# Side-chain changes in a nanobody against an HxlR-type helix-turn-helix protein

A loop proline, set between a valine and a leucine, is the most distinctive residue of the site on this Bacteroidota HTH hxlR-type domain-containing protein. The site also spans strands and helices rich in arginine and lysine. All structures and binding outcomes here are computed, and none has been tested experimentally.

Target sequence: MSRIKETSTNFENKNFILSECNETFAISVIRGQWTLLLCCQISLGKKRFSELRTAIPNITDRMLAHELKRMEQNKLITRTVYKEVPLRVEYELTSIAKELIPILEELGAWGKRHRGEIAHNQMSK

Starting nanobody (the binder): QVQLVESGGGLVQAGGSLRLSCAASGFDLDPYDSAWYRQAPGKEREWVAAIDGDGDETKYADSVKGRFTISRDNAKNTVYLQMNSLKPEDTAVYYCYVESSDGYWGQGTQVTVSA

Computed backbone of the complex, before any changes:
């Protein structure tokens, strides 16, 4: 009878949580200071770096580039380079990310219904 | 002020090599895609190579693939084009382009490849 011998407790705990809780995995994909806002802006038709930069006044160029790279790695967006004069780069939601849009709308609706109660407690003076 | 300055052009015999540089001042290249273009006399400007902001992804026109290498050094705020195995067909003015919010071109540097 073989025994499970190789254990890295931290490694095993991370893999267990991600493999056993789909909600935790989903949050890990969309988690980020700007991820949901960028999904929203791209869904509204913004496609260019400059359009997204303008739509989110508090984001820096470095933060925007980093977040777009992360979203591409997580398959939430595709990046298309058109070899034109001058170069044109466009971002679009993937089908996976488009499935998220109605889910995020329902999450927003929940937030709207409960903001007063939740925010009131957090604003205690 | 924003400025892109290409350098490294010149006259070279076929089979030779040149390294072009595109140095940026007045802004950081770091977050932006960059590209090299070229324009031969009497022809339209054409795309040659592109590199993303952190250097992870490069792309090349079929006519230069395997001979040219685009690279960047963000600490020096510079994009490079290493051109090997040069051919007379590579003779052109080479331009650097940065895909920033406003888009920016360099002034160009002449490359001439003699038979």

Numbering is sequential along each chain and follows no antibody scheme. Every change is made in the binder, and each candidate is built on and compared with the running best, initially the starting nanobody.

## p.Tyr97Ile

Tyr97 in CDR3 lies against target Pro86 and Leu87. With isoleucine there, the predicted effect is strongly negative. The candidate cannot be placed reliably on the target, suggesting that a branched aliphatic group is no substitute for a flat ring against this loop.

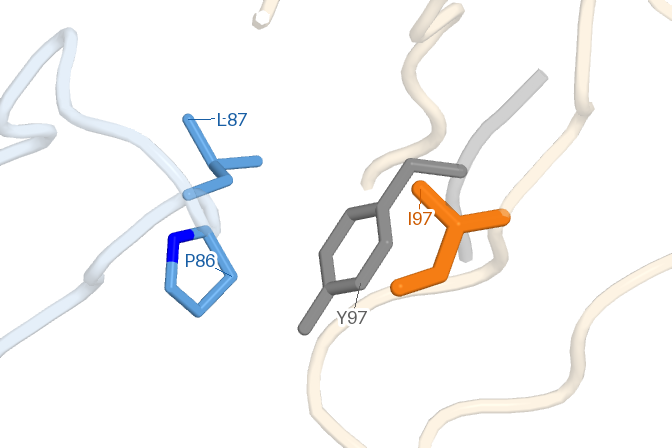
p.Tyr97Ile beside target Pro86 and Leu87, with the old side chain gray, the new one orange and target residues blue. Only one of the repeated predictions is pictured each time, with dashes for its possible hydrogen bonds; the discussion ignores those that don't recur across predictions.

## p.Tyr32Val

CDR1 Tyr32 rests on target Phe49 and Asp61 and hydrogen-bonds to the latter. Valine is predicted to weaken binding. Its binding mode is uncertain, but it lacks both the reach and the hydroxyl that probably suit tyrosine here.

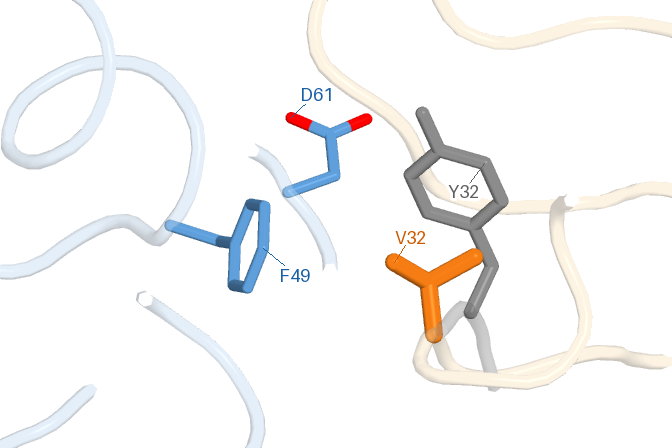
p.Tyr32Val with target Phe49 and Asp61.

## p.Pro31Asp and p.Asp54Tyr

Pro31 in CDR1 contacts target Asp61, while Asp54 in CDR2 forms a salt bridge with target Lys69. When both are replaced, the modelled interface deteriorates sharply, and no dependable arrangement emerges. Repulsion from Asp61 and loss of the lysine pairing are both plausible causes, which this candidate cannot separate.

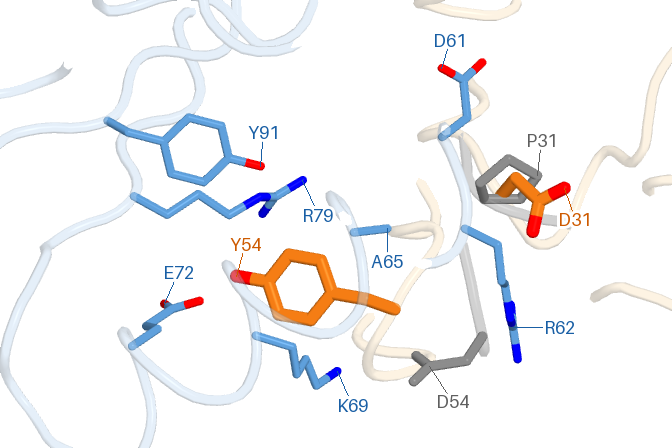
p.Pro31Asp and p.Asp54Tyr, overlaid on the earlier design's pose, near target Asp61, Arg62, Lys69 and Arg79.

## p.Ser101Phe

Ser101 in CDR3 only grazes target Phe49 and Ser50. The predicted effect of phenylalanine is negative. The complex is too uncertain to assign new contacts, though a wholly nonpolar ring may fit poorly among the polar target residues nearby.

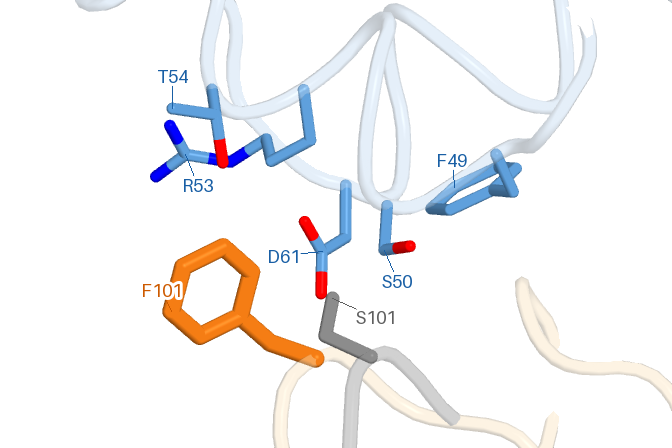
p.Ser101Phe near target Phe49, Ser50, Arg53 and Thr54.

## p.Asp30Glu

This change lengthens a CDR1 residue that pairs with target Arg62. Predicted binding is essentially unchanged, and the running best keeps Asp30. Glutamate makes the same salt bridge, so the flexible arginine apparently accommodates either length.

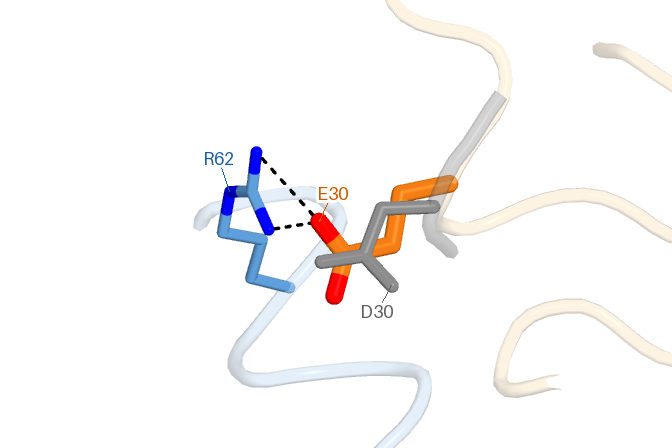
p.Asp30Glu with target Arg62.

## p.Glu99Asp

Glu99 in CDR3 forms a salt bridge with target Arg48. Shortening it to aspartate improves the modelled interface, and this candidate becomes the running best. Asp99 gives up the bridge and only brushes target Leu87 and Val89, while binder Pro31 loses its contact with Asp61. These contacts do not explain the gain.

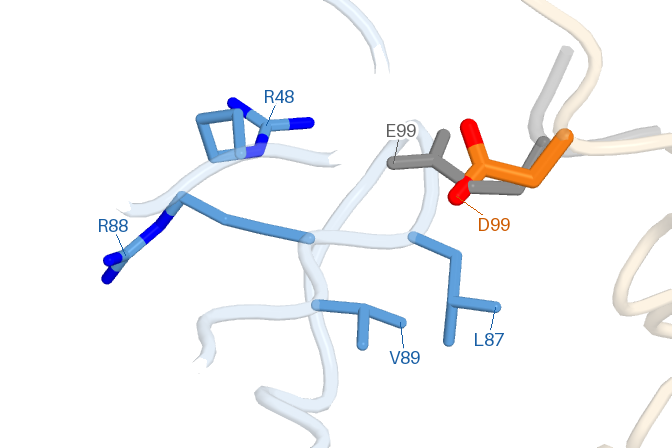
p.Glu99Asp with target Arg48, Leu87, Arg88 and Val89.

## p.Asp28Thr and p.Asp52Ser

In the running best, CDR1 Asp28 pairs with target Arg62 and CDR2 Asp52 with target Lys69. Replacing both with small neutral residues is predicted to strengthen binding, and both changes are carried forward. Thr28 makes only marginal contact with Arg62, as does Ser52 with target Arg79. Other binder aspartates lie close by, so thinning these acidic clusters may reduce internal repulsion, although neither change can be credited alone.

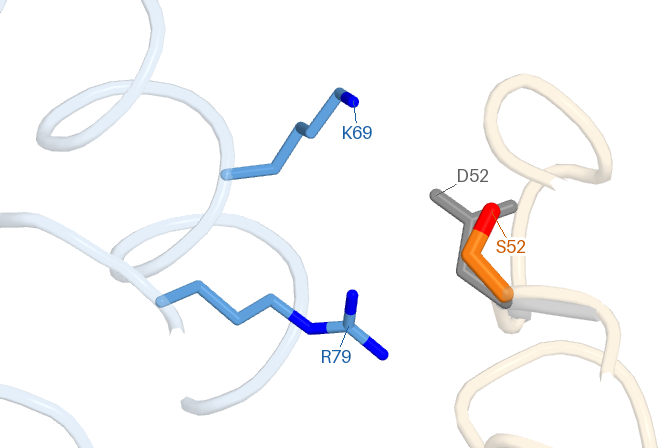
p.Asp52Ser with target Lys69 and Arg79.

## p.Asp99Tyr

Asp99, in light contact with target Leu87 and Val89, is exchanged for tyrosine. The change is predicted to weaken binding greatly, and it leaves the nanobody's position unresolved. As aspartate also outperforms the longer glutamate, space here may be limited.

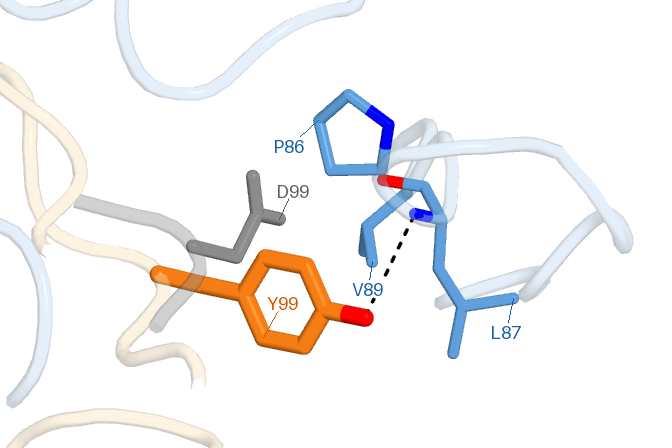
p.Asp99Tyr near target Pro86, Leu87 and Val89.

## p.Thr28Asn and p.Tyr32Ser

Thr28 skims target Arg62, and Tyr32 both lies against and hydrogen-bonds to target Asp61. For this pair of CDR1 changes, the predicted effect is negative. Neither new residue keeps a stable target contact, and binder Pro31 comes away from Arg62, which it touches in the running best. Losing the ring would fit the valine result, but the asparagine may also contribute.

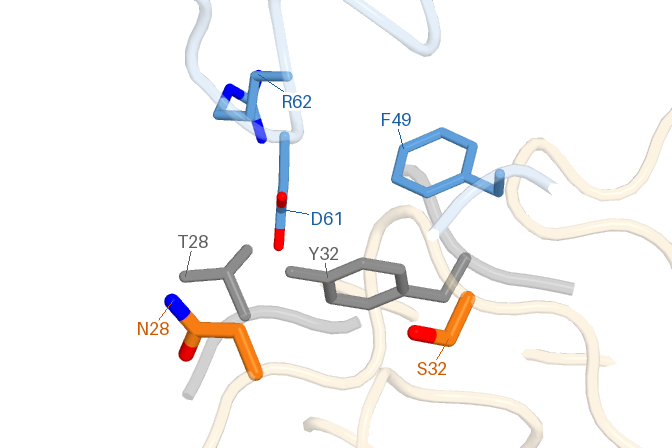
p.Thr28Asn and p.Tyr32Ser with target Phe49, Asp61 and Arg62.

## p.Ser101Tyr

Ser101 now sits at the edge of target Ser50. Tyrosine leaves the modelled interface about as good as before, so serine stays. Tyr101 lies against target Ser50 and Arg53 and hydrogen-bonds to target Thr54, but binder Ala50 loses contact with target Leu87, perhaps offsetting these additions. The hydroxyl may explain why tyrosine is tolerated where phenylalanine is not, although the two are tested in different backgrounds.

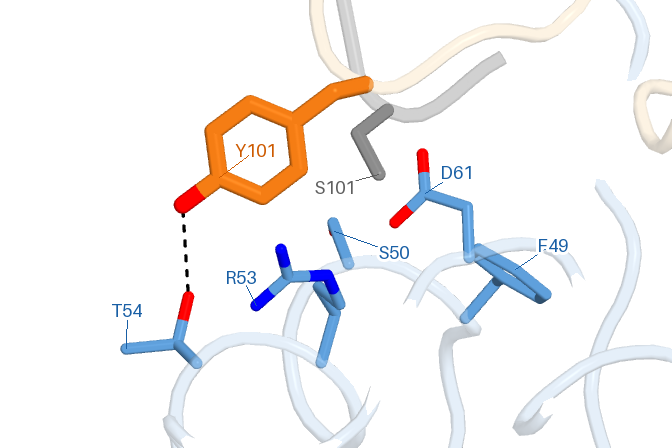
p.Ser101Tyr with target Phe49, Ser50, Arg53 and Thr54.

## p.Asp30Phe and p.Asp33Leu

These CDR1 aspartates form salt bridges, Asp30 with target Arg62 and Asp33 with target Arg79. Making both hydrophobic has a large negative predicted effect, and the complex can no longer be modelled with confidence. Leaving the arginines without these partners is a likely cause, though each change's share is unknown.

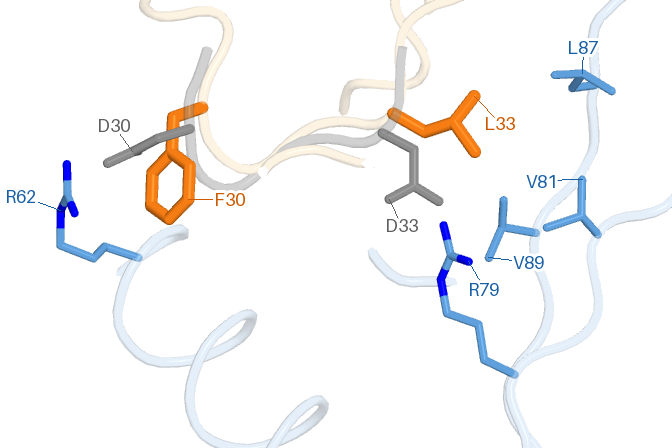
p.Asp30Phe and p.Asp33Leu with target Arg62, Arg79, Val81, Leu87 and Val89.

## p.Glu57Asp

Glu57 in CDR2 pairs with target Arg79 and also lies near the like-charged target Glu72. The modelled interface improves with aspartate, which joins the running best. Asp57 keeps the salt bridge without approaching Glu72, so the shorter side chain probably preserves the attraction while shedding a repulsion.

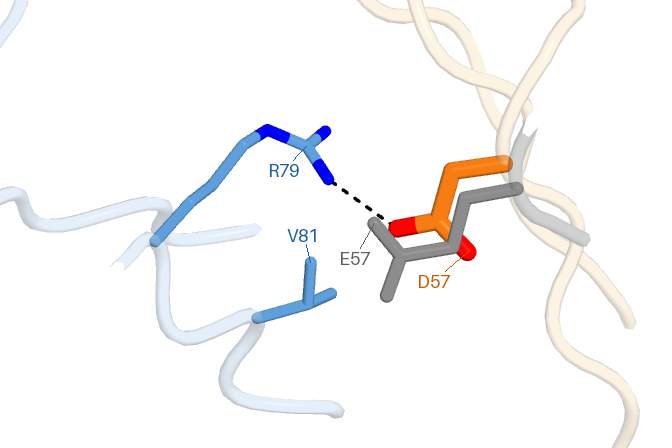
p.Glu57Asp with target Arg79 and Val81.

## p.Gly53Pro

Gly53 in CDR2 has no persistent contact with the target. Proline is predicted to strengthen binding and is carried forward. It touches target Arg79 only lightly, while binder Asp33 gains contact with target Val89. Proline restricts the backbone, so the benefit may come from holding the loop in a suitable shape.

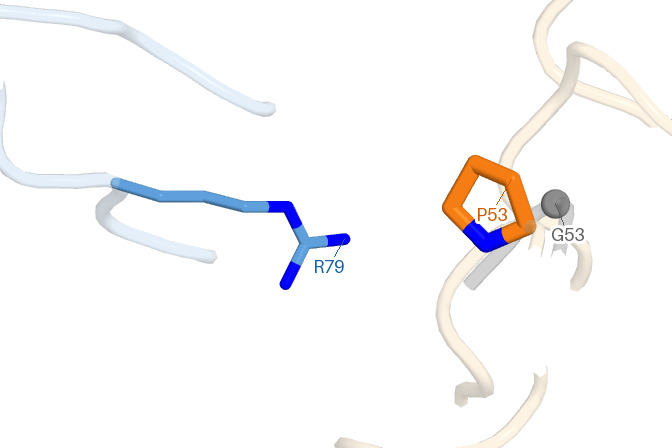
p.Gly53Pro with target Arg79.

## p.Ser52Leu

Ser52, at the fringe of target Arg79, is replaced by leucine. The modelled interface deteriorates severely, with no trustworthy placement of the binder. Aspartate and serine both fit here, which suggests that leucine is too bulky or too nonpolar for these charged surroundings.

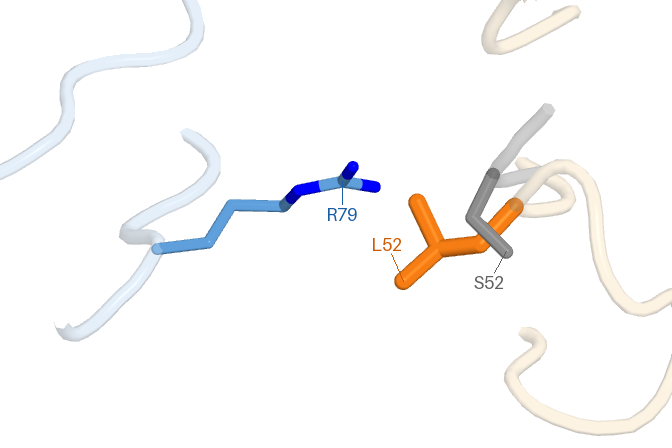
p.Ser52Leu with target Arg79.

## p.Tyr32Glu

Glutamate takes the place of the ring that contacts target Phe49 and hydrogen-bonds to target Asp61. The predicted effect is strongly negative. Glu32 sets its carboxylate near Asp61, and binder Pro31 loses contact with target Arg62. Repulsion, added to the loss of the ring, probably accounts for the size of the drop.

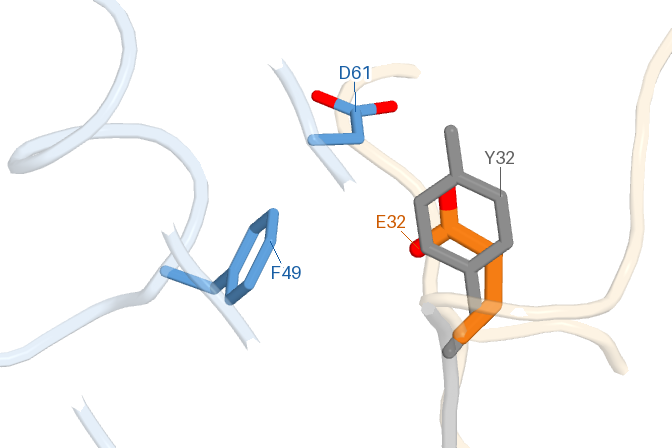
p.Tyr32Glu with target Phe49 and Asp61.

## p.Tyr32Trp

Here a larger aromatic residue replaces Tyr32, with its contacts to target Phe49 and Asp61. Tryptophan is predicted to weaken binding. It still lies against both residues, but the hydrogen bond disappears, as does the contact between binder Pro31 and target Arg62. Across the variants at this position, tyrosine's particular combination of ring and hydroxyl appears to matter.

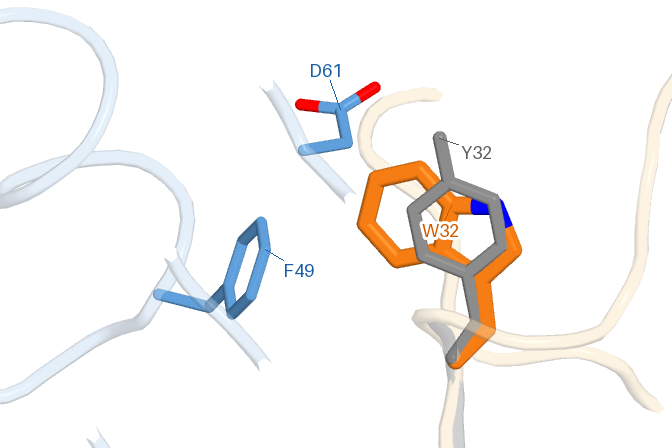
p.Tyr32Trp with target Phe49 and Asp61.

## Final design

The overall best carries p.Asp28Thr, p.Asp52Ser, p.Gly53Pro, p.Glu57Asp and p.Glu99Asp. Its interface is modelled with confidence, and its predicted binding is much stronger than that of the starting nanobody.

Final sequence: QVQLVESGGGLVQAGGSLRLSCAASGFTLDPYDSAWYRQAPGKEREWVAAISPDGDDTKYADSVKGRFTISRDNAKNTVYLQMNSLKPEDTAVYYCYVDSSDGYWGQGTQVTVSA

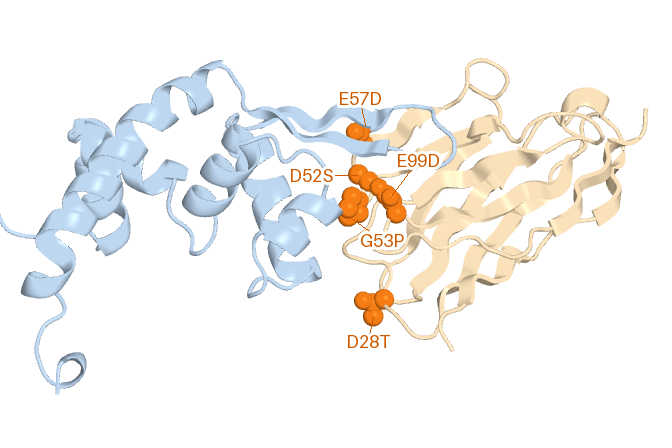
The final complex, with the target pale blue, the binder pale orange and side chains that differ from the start shown as orange spheres.

## What the predictions favor

The predictions favor aromatic side chains around the target loop from Lys83 to Leu87. Binder Tyr97 covers Pro86 and Leu87, assisted by framework Tyr37, Trp47 and Trp105, which are not varied here. Tyr37 also hydrogen-bonds to the loop's backbone. At target Phe49 and Asp61, tyrosine is preferred over every alternative tried at binder position 32, with Pro31 alongside it against Asp61 and Arg62.

The target's basic residues suit short, well-placed acids: binder Asp33 and Asp57 for Arg79, and Asp54 and Asp56 for Lys69. Additional salt bridges do not necessarily help, since the favored design has small neutral residues at binder positions 28 and 52 and no bridge from Asp99. Proline is favored over glycine at binder position 53.

The models argue against acids close to target Asp61 or Glu72, bulky side chains at binder positions 52 and 99, phenylalanine at 101, and replacing Tyr32 or Tyr97. Hydrophobic replacements for the aspartates facing Arg62, Lys69 and Arg79 also look unfavorable, though the evidence at positions 30, 33 and 54 comes only from paired changes.